# Sequence changes in a minibinder against a DUF1310 family protein

The target was a DUF1310 family protein from Carnobacteriaceae.

Target sequence: MKKIIKYATALSTIVLAGTAYQYKKQLDKQHLCDTILSNAKTDSRLQGHVVGSFINMTKEYSDVFDMNVFVGGVTTTQYTYDFVADAQTGALLALHQQIRL

Starting minibinder sequence: MSEEELRKEFRKKFDESVENGEDMNFTAEGVEFRAKFDFDKNDKKIREIMFEDAFDFFLRRVRRKNQ

Computed backbone of the complex, before any changes:
């Protein structure tokens, strides 16, 4: 009985620590995506005034950069741009003016 | 799904996201779009531009995946 209680307490502590880790990881991802958007919207290569932006919060692997990235878009009064950012650091890797199809 | 069907479903989710002030979640054709938007939702012209830009972004990924 007492040994079972010790193991149940230990397992509960491990579950709580894992849950806290996952919650912190989600908060860090949100902050990183917010930072990426802020950096993309203020990039000196943009032409025109920013009217809107978005970031896809689902990571994807980039064969070009050989890493996981976040991607999104910035829309100005003149152009639409795509951006690519390092999913670990938030560094902007690319900012491309889009050709409309 | 046809492009017309995708546009209808994407717009439904986009409009829900804007009205609820929440991130957009949309998955179709094996492409996941979970977006945080930043634009003036009360400006109908900007709202439509953001929809078209986001849908074009999504559709380009669908087409790349099918290549």

All structures and binding effects described here were predicted by computation, and none was measured.

## 1. D38R and A54N

The binder changes D38R, in a loop, and A54N, in helix 2, were together expected to reduce affinity sharply. Asp38 had formed a salt bridge with target Lys41 and a backbone hydrogen bond with target Ser53. In a different binding pose, Arg38 paired with target Asp34 instead, and position 54 lost its marginal contact with target Phe54. Charge reversal near Lys41 may have contributed, but the two changes were not separated. The starting design remained the parent sequence.

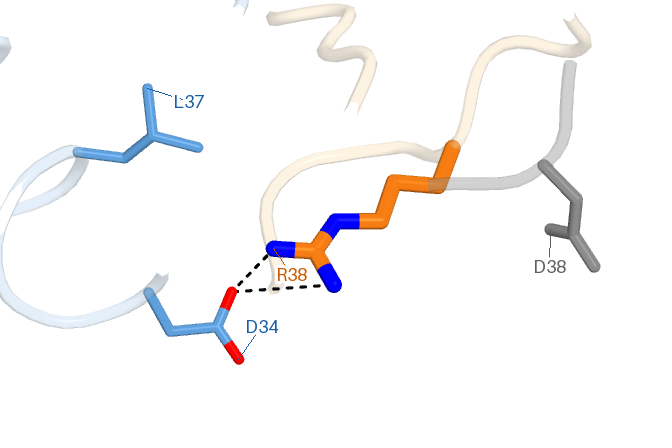
D38R near target Asp34 and Leu37 (blue), with the old side chain in gray, the new one in orange and the old binder overlaid on the new pose. Here and below, any dashes link polar atoms that lie close in one sampled model; the text goes by what most predictions agree on, which may be fewer bonds.

## 2. K45E

K45E, in helix 2, was expected to leave affinity essentially unchanged. Neither lysine nor glutamate made lasting contact with the target, which probably explained the tolerance of either charge. The change was not kept.

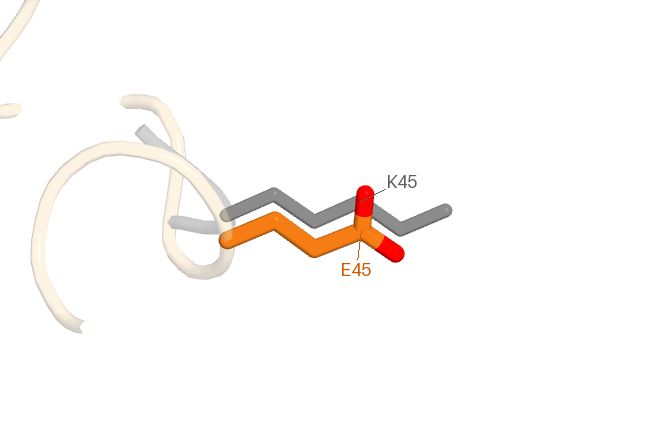
K45E, with no target residue close enough to be drawn.

## 3. D38A

The loop change D38A was expected to reduce affinity and was discarded. Alanine preserved the backbone hydrogen bond with target Ser53 but could not form the salt bridge to target Lys41. This suggested that the acidic side chain contributed something beyond backbone pairing.

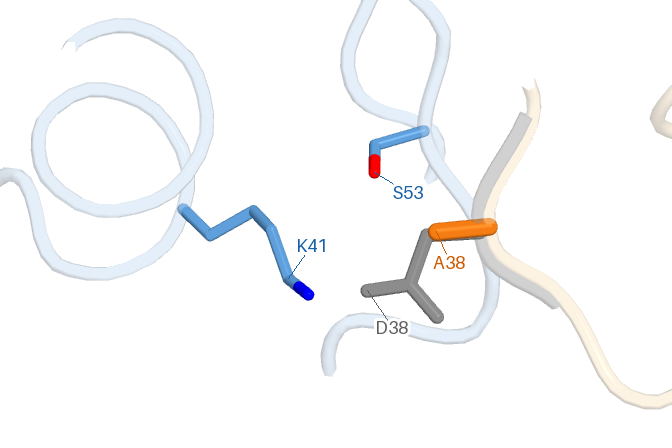
D38A beside target Lys41 and Ser53.

## 4. F33M and A35K

For F33M with A35K, both in strand 2, a large reduction in affinity was expected, and the parent sequence was retained. Phe33 had rested against target Phe54, whereas Met33 lay against target Asn56. Lys35, like alanine, only grazed target residues 54 to 56, and binder Glu32 stopped packing against target Thr58. Losing an aromatic pair or placing a charge beside hydrophobic residues could each have been costly.

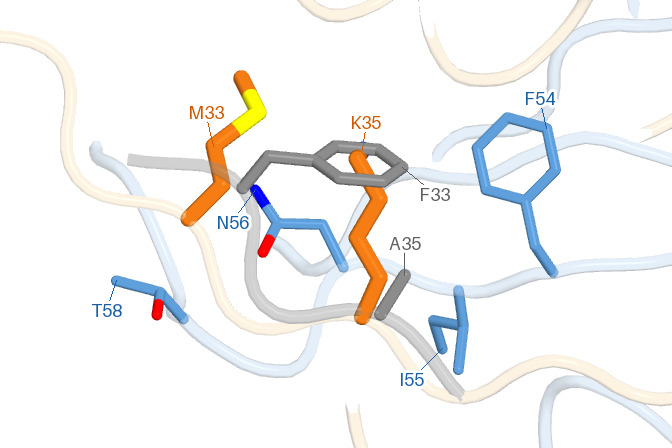
F33M and A35K with target Phe54, Ile55, Asn56 and Thr58.

## 5. R61Q

R61Q, in helix 2, was expected to enhance affinity, and this variant became the parent sequence. The salt bridge from Arg61 to target Glu60 gave way to a glancing contact, while binder Phe57 gained packing against target Asp82. The shorter, neutral side chain may have let the helix settle more favorably, although the contacts did not clearly account for the gain.

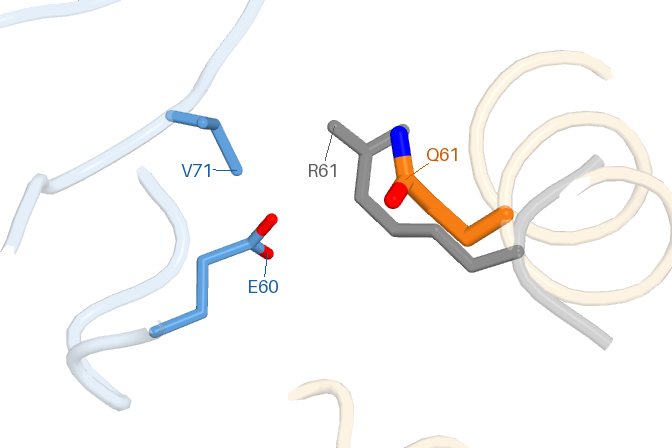
R61Q near target Glu60 and Val71.

## 6. D23G and R34K

No appreciable shift in affinity was expected from D23G, in a loop, combined with R34K, in strand 2. Glycine removed only a faint contact with target Met57. Lys34 maintained the hydrogen bonds to target Asn56 and Met57 without arginine's close approach to the similarly charged target Lys29, and binder Glu32 gained a hydrogen bond to target Thr58. Neither change was carried forward.

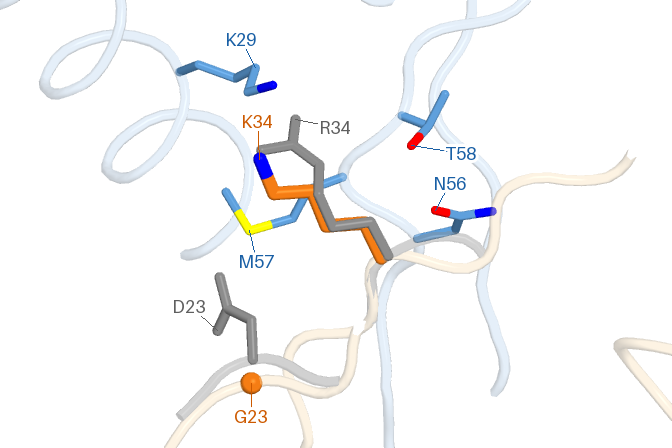
D23G and R34K with target Lys29, Asn56, Met57 and Thr58.

## 7. L6M

With L6M, in helix 1, affinity was expected to stay about the same. Neither side chain engaged the target consistently, so this conservative exchange probably had little bearing on the interface. Leucine was retained.

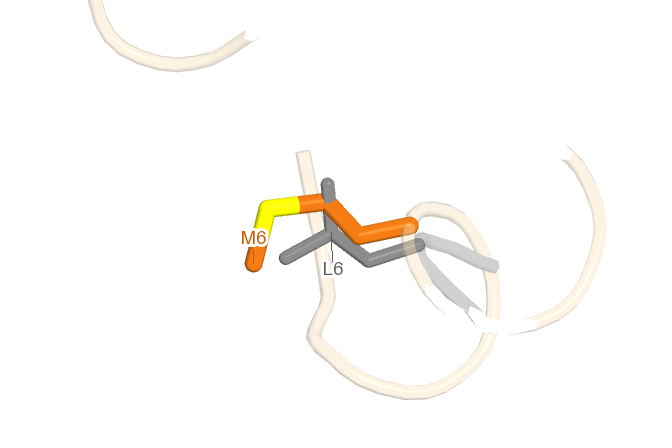
L6M, with no target residue within drawing range.

## 8. E32Q and D53Q

Combining E32Q in strand 2 with D53Q in helix 2 was expected to reduce affinity. Gln32 lost a hydrogen bond to target Asn56 and most of its contact with target Thr58. Asp53 had hydrogen-bonded to target Thr75 and Thr80, but the longer Gln53 bonded to target Asp82 and the Tyr81 backbone and lay against target Phe54.

Despite some new packing elsewhere, binder Phe33 lost its contact with target Phe54, and binder Arg60 lost both its salt bridge to Asp82 and its contact with target Gln98. Gln53 may have competed with these binder residues, although its effect was not isolated. Both changes were dropped.

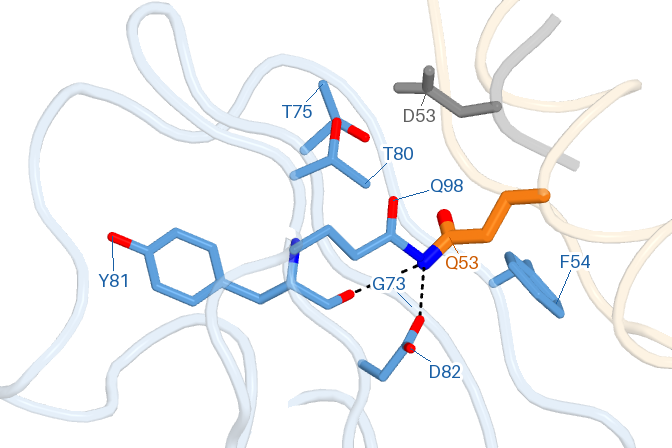
D53Q among target residues including Phe54, Thr75, Thr80, Tyr81 and Asp82.

## 9. E32K and R34L

Combining E32K with R34L, both in strand 2, was expected to enhance affinity. Arg34 had sat near the positive charge of target Lys29, whereas Leu34 nestled against target Leu37, Ile55 and Met57 and paired with the Ile55 backbone. Position 32 traded its contacts with target Asn56 and Thr58 for packing and backbone pairing with Met57.

The pose shifted, and the backbone partner of binder Lys36 moved from target Ile55 to Ser53. Its side chain left target Met57 for Leu37, and binder Ala35 took over from Phe37 against target Phe54. Better coverage of the hydrophobic patch in this new strand register plausibly explained the gain, though neither change could be credited alone. Both joined R61Q in the parent sequence.

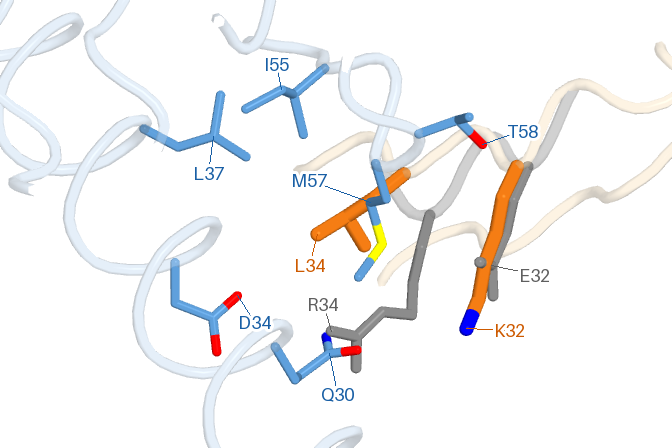
E32K and R34L near target Leu37, Ile55, Met57 and Thr58, with the old binder overlaid on the new pose.

## 10. D53N

The helix 2 change D53N was expected to have little effect on affinity and was not adopted. Asn53 kept the hydrogen bonds to target Thr75 and Thr80, with some rearrangement of nearby packing. Because asparagine matches aspartate in length, reach and hydrogen bonding appeared to matter more here than charge.

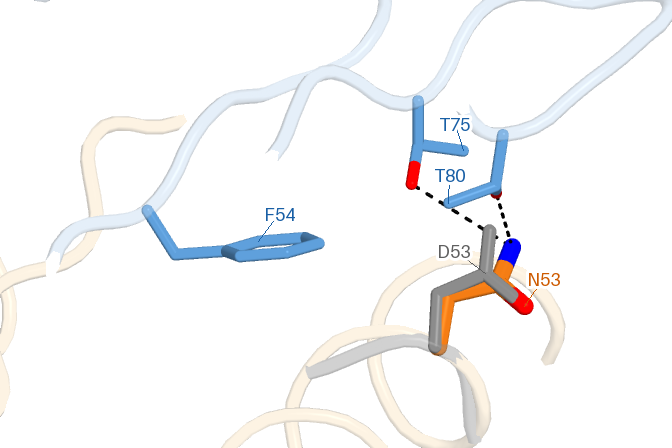
D53N with target Phe54, Thr75 and Thr80.

## 11. L34F

Affinity was expected to hold steady with L34F, in strand 2. The ring preserved leucine's contacts and also reached target Gln30 and Asp34. Binder Lys32, however, stopped packing against target Met57 and approached the like charge of target Lys29, possibly offsetting any benefit. The parent sequence kept Leu34.

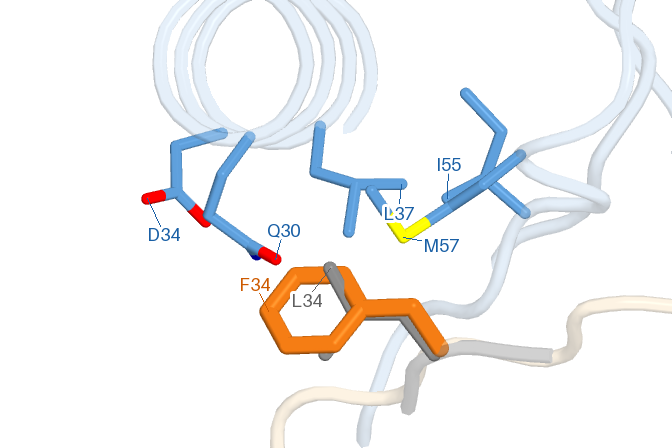
L34F with target Gln30, Asp34, Leu37, Ile55 and Met57.

## 12. K32T

K32T, in strand 2, was expected neither to enhance nor to reduce affinity, and it was not kept. Threonine retained backbone pairing with target Met57 and exchanged packing on that residue for hydrogen bonds to target Thr58. A positive charge at position 32 therefore seemed unnecessary in this pose.

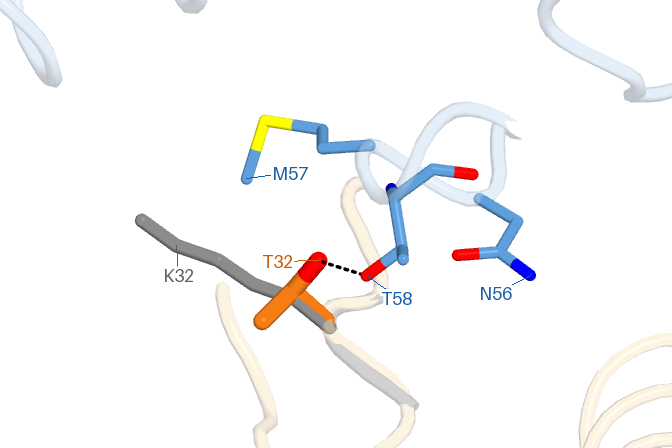
K32T beside target Asn56, Met57 and Thr58.

## 13. F39H

The loop variant F39H was expected to bind about as tightly as the parent sequence. Histidine stayed against target Val51 and added hydrogen bonding to its backbone. Meanwhile, binder Asp23 drew near the similarly charged target Asp34, and binder Met50 lost contact with target Thr75. These effects may have cancelled, and Phe39 was retained.

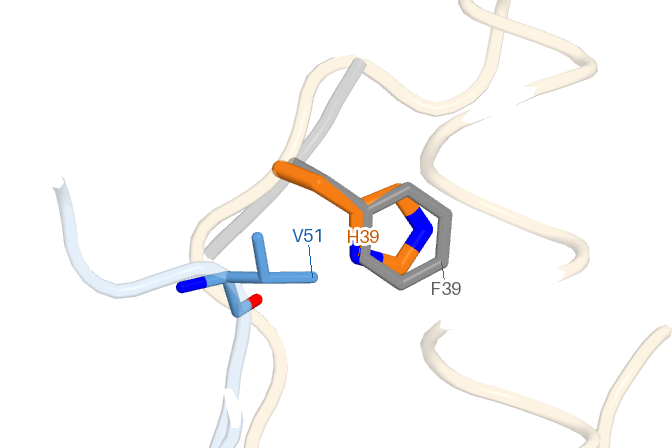
F39H next to target Val51.

## 14. L34I

For L34I, in strand 2, the expected affinity was largely unaltered. Isoleucine kept the backbone bond to target Ile55 but packed against target Cys33 and Met57, leaving Leu37 and the Ile55 side chain. Binder residues 30 to 32 gained contacts with target Asn56 and Thr58. The site appeared to accept several hydrophobic shapes, and leucine stayed in place.

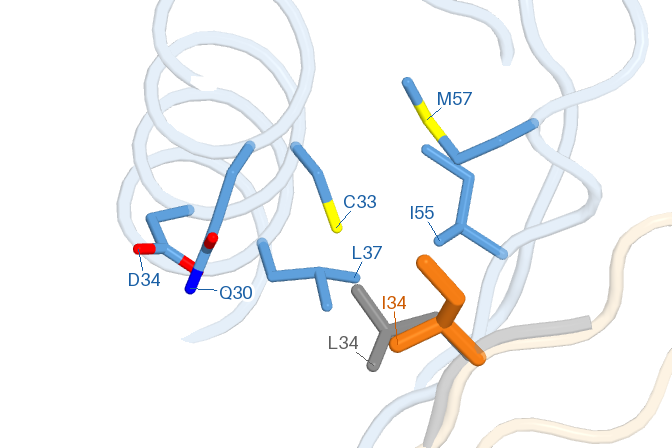
L34I among target residues including Cys33, Leu37, Ile55 and Met57.

## 15. K36E and K65Q

Together, K36E in strand 2 and K65Q in helix 2 were expected to make little difference to affinity. Lys36 had formed a salt bridge with target Asp34. Glu36 lay near that like charge but paired with target Lys41, which may have compensated, and it kept the contacts with target Leu37 and Ser53. Gln65 only brushed target Asn56 and Thr58, and binder Asp38 lost packing against target Val50. Neither change was adopted.

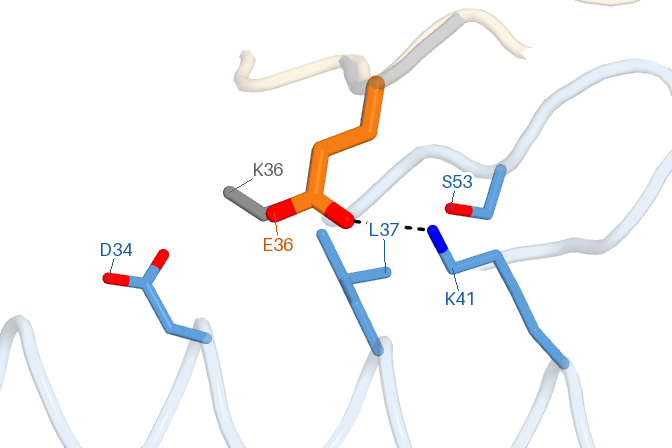
K36E with target Asp34, Leu37, Lys41 and Ser53.

## 16. R64H

R64H, in helix 2, was expected to leave affinity much as it was. A hydrogen bond replaced the salt bridge to target Glu60, suggesting that a polar contact served about as well as a charge pair. Arg64 was retained.

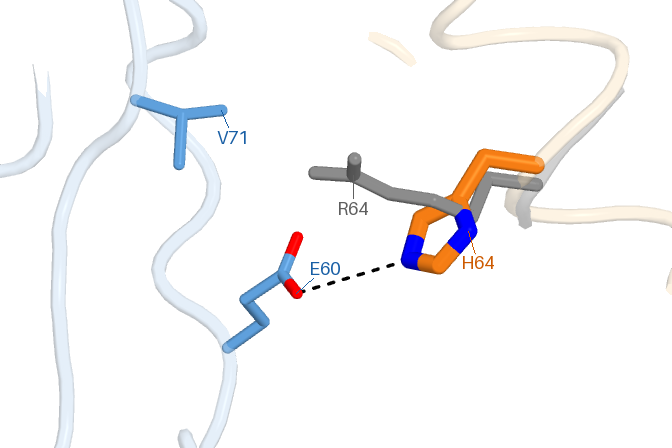
R64H near target Glu60 and Val71.

## The final design and the target's preferences

The best design carried E32K, R34L and R61Q. Together, these changes were expected to enhance affinity greatly over the starting design, and the interface was predicted with confidence.

Final sequence: MSEEELRKEFRKKFDESVENGEDMNFTAEGVKFLAKFDFDKNDKKIREIMFEDAFDFFLRQVRRKNQ

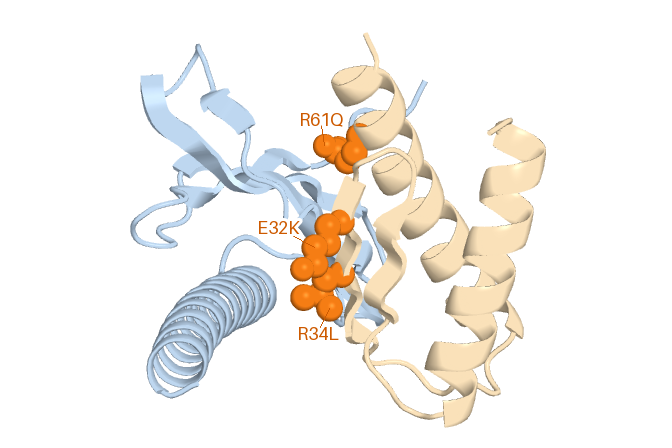
The final complex, with the target in pale blue, the binder in pale orange and the side chains that differ from the start as orange spheres.

The predictions favored a binder whose strand 2 and following loop paired with the target backbone, through binder positions 32, 34, 36 and 38 opposite target Met57, Ile55, Ser53 and Val51. A hydrophobic residue suited position 34, with leucine, phenylalanine and isoleucine performing alike. Position 38 favored an acidic side chain facing target Lys41, whereas positions 32, 36 and 39 tolerated substitutions that preserved or added backbone pairing.

In the favored model, binder Phe33, Ala35, Met50 and Phe57 formed a nonpolar cluster around target Phe54, while Phe39 and Ile46 covered target Val51. Position 53 suited a short polar side chain reaching target Thr75 and Thr80, and binder Arg60 paired with target Asp82. Neutral glutamine was preferred to arginine at position 61 and hydrogen-bonded to target Asn56 in the final complex. Positions 46, 50, 57 and 60 were never varied, so their roles rested on modelled contacts alone.

The predictions disfavored removing the acid at position 38, as well as the pairs D38R with A54N, F33M with A35K, and E32Q with D53Q. Changes away from the interface brought no predicted benefit, and additional contacts alone did not reliably enhance expected affinity.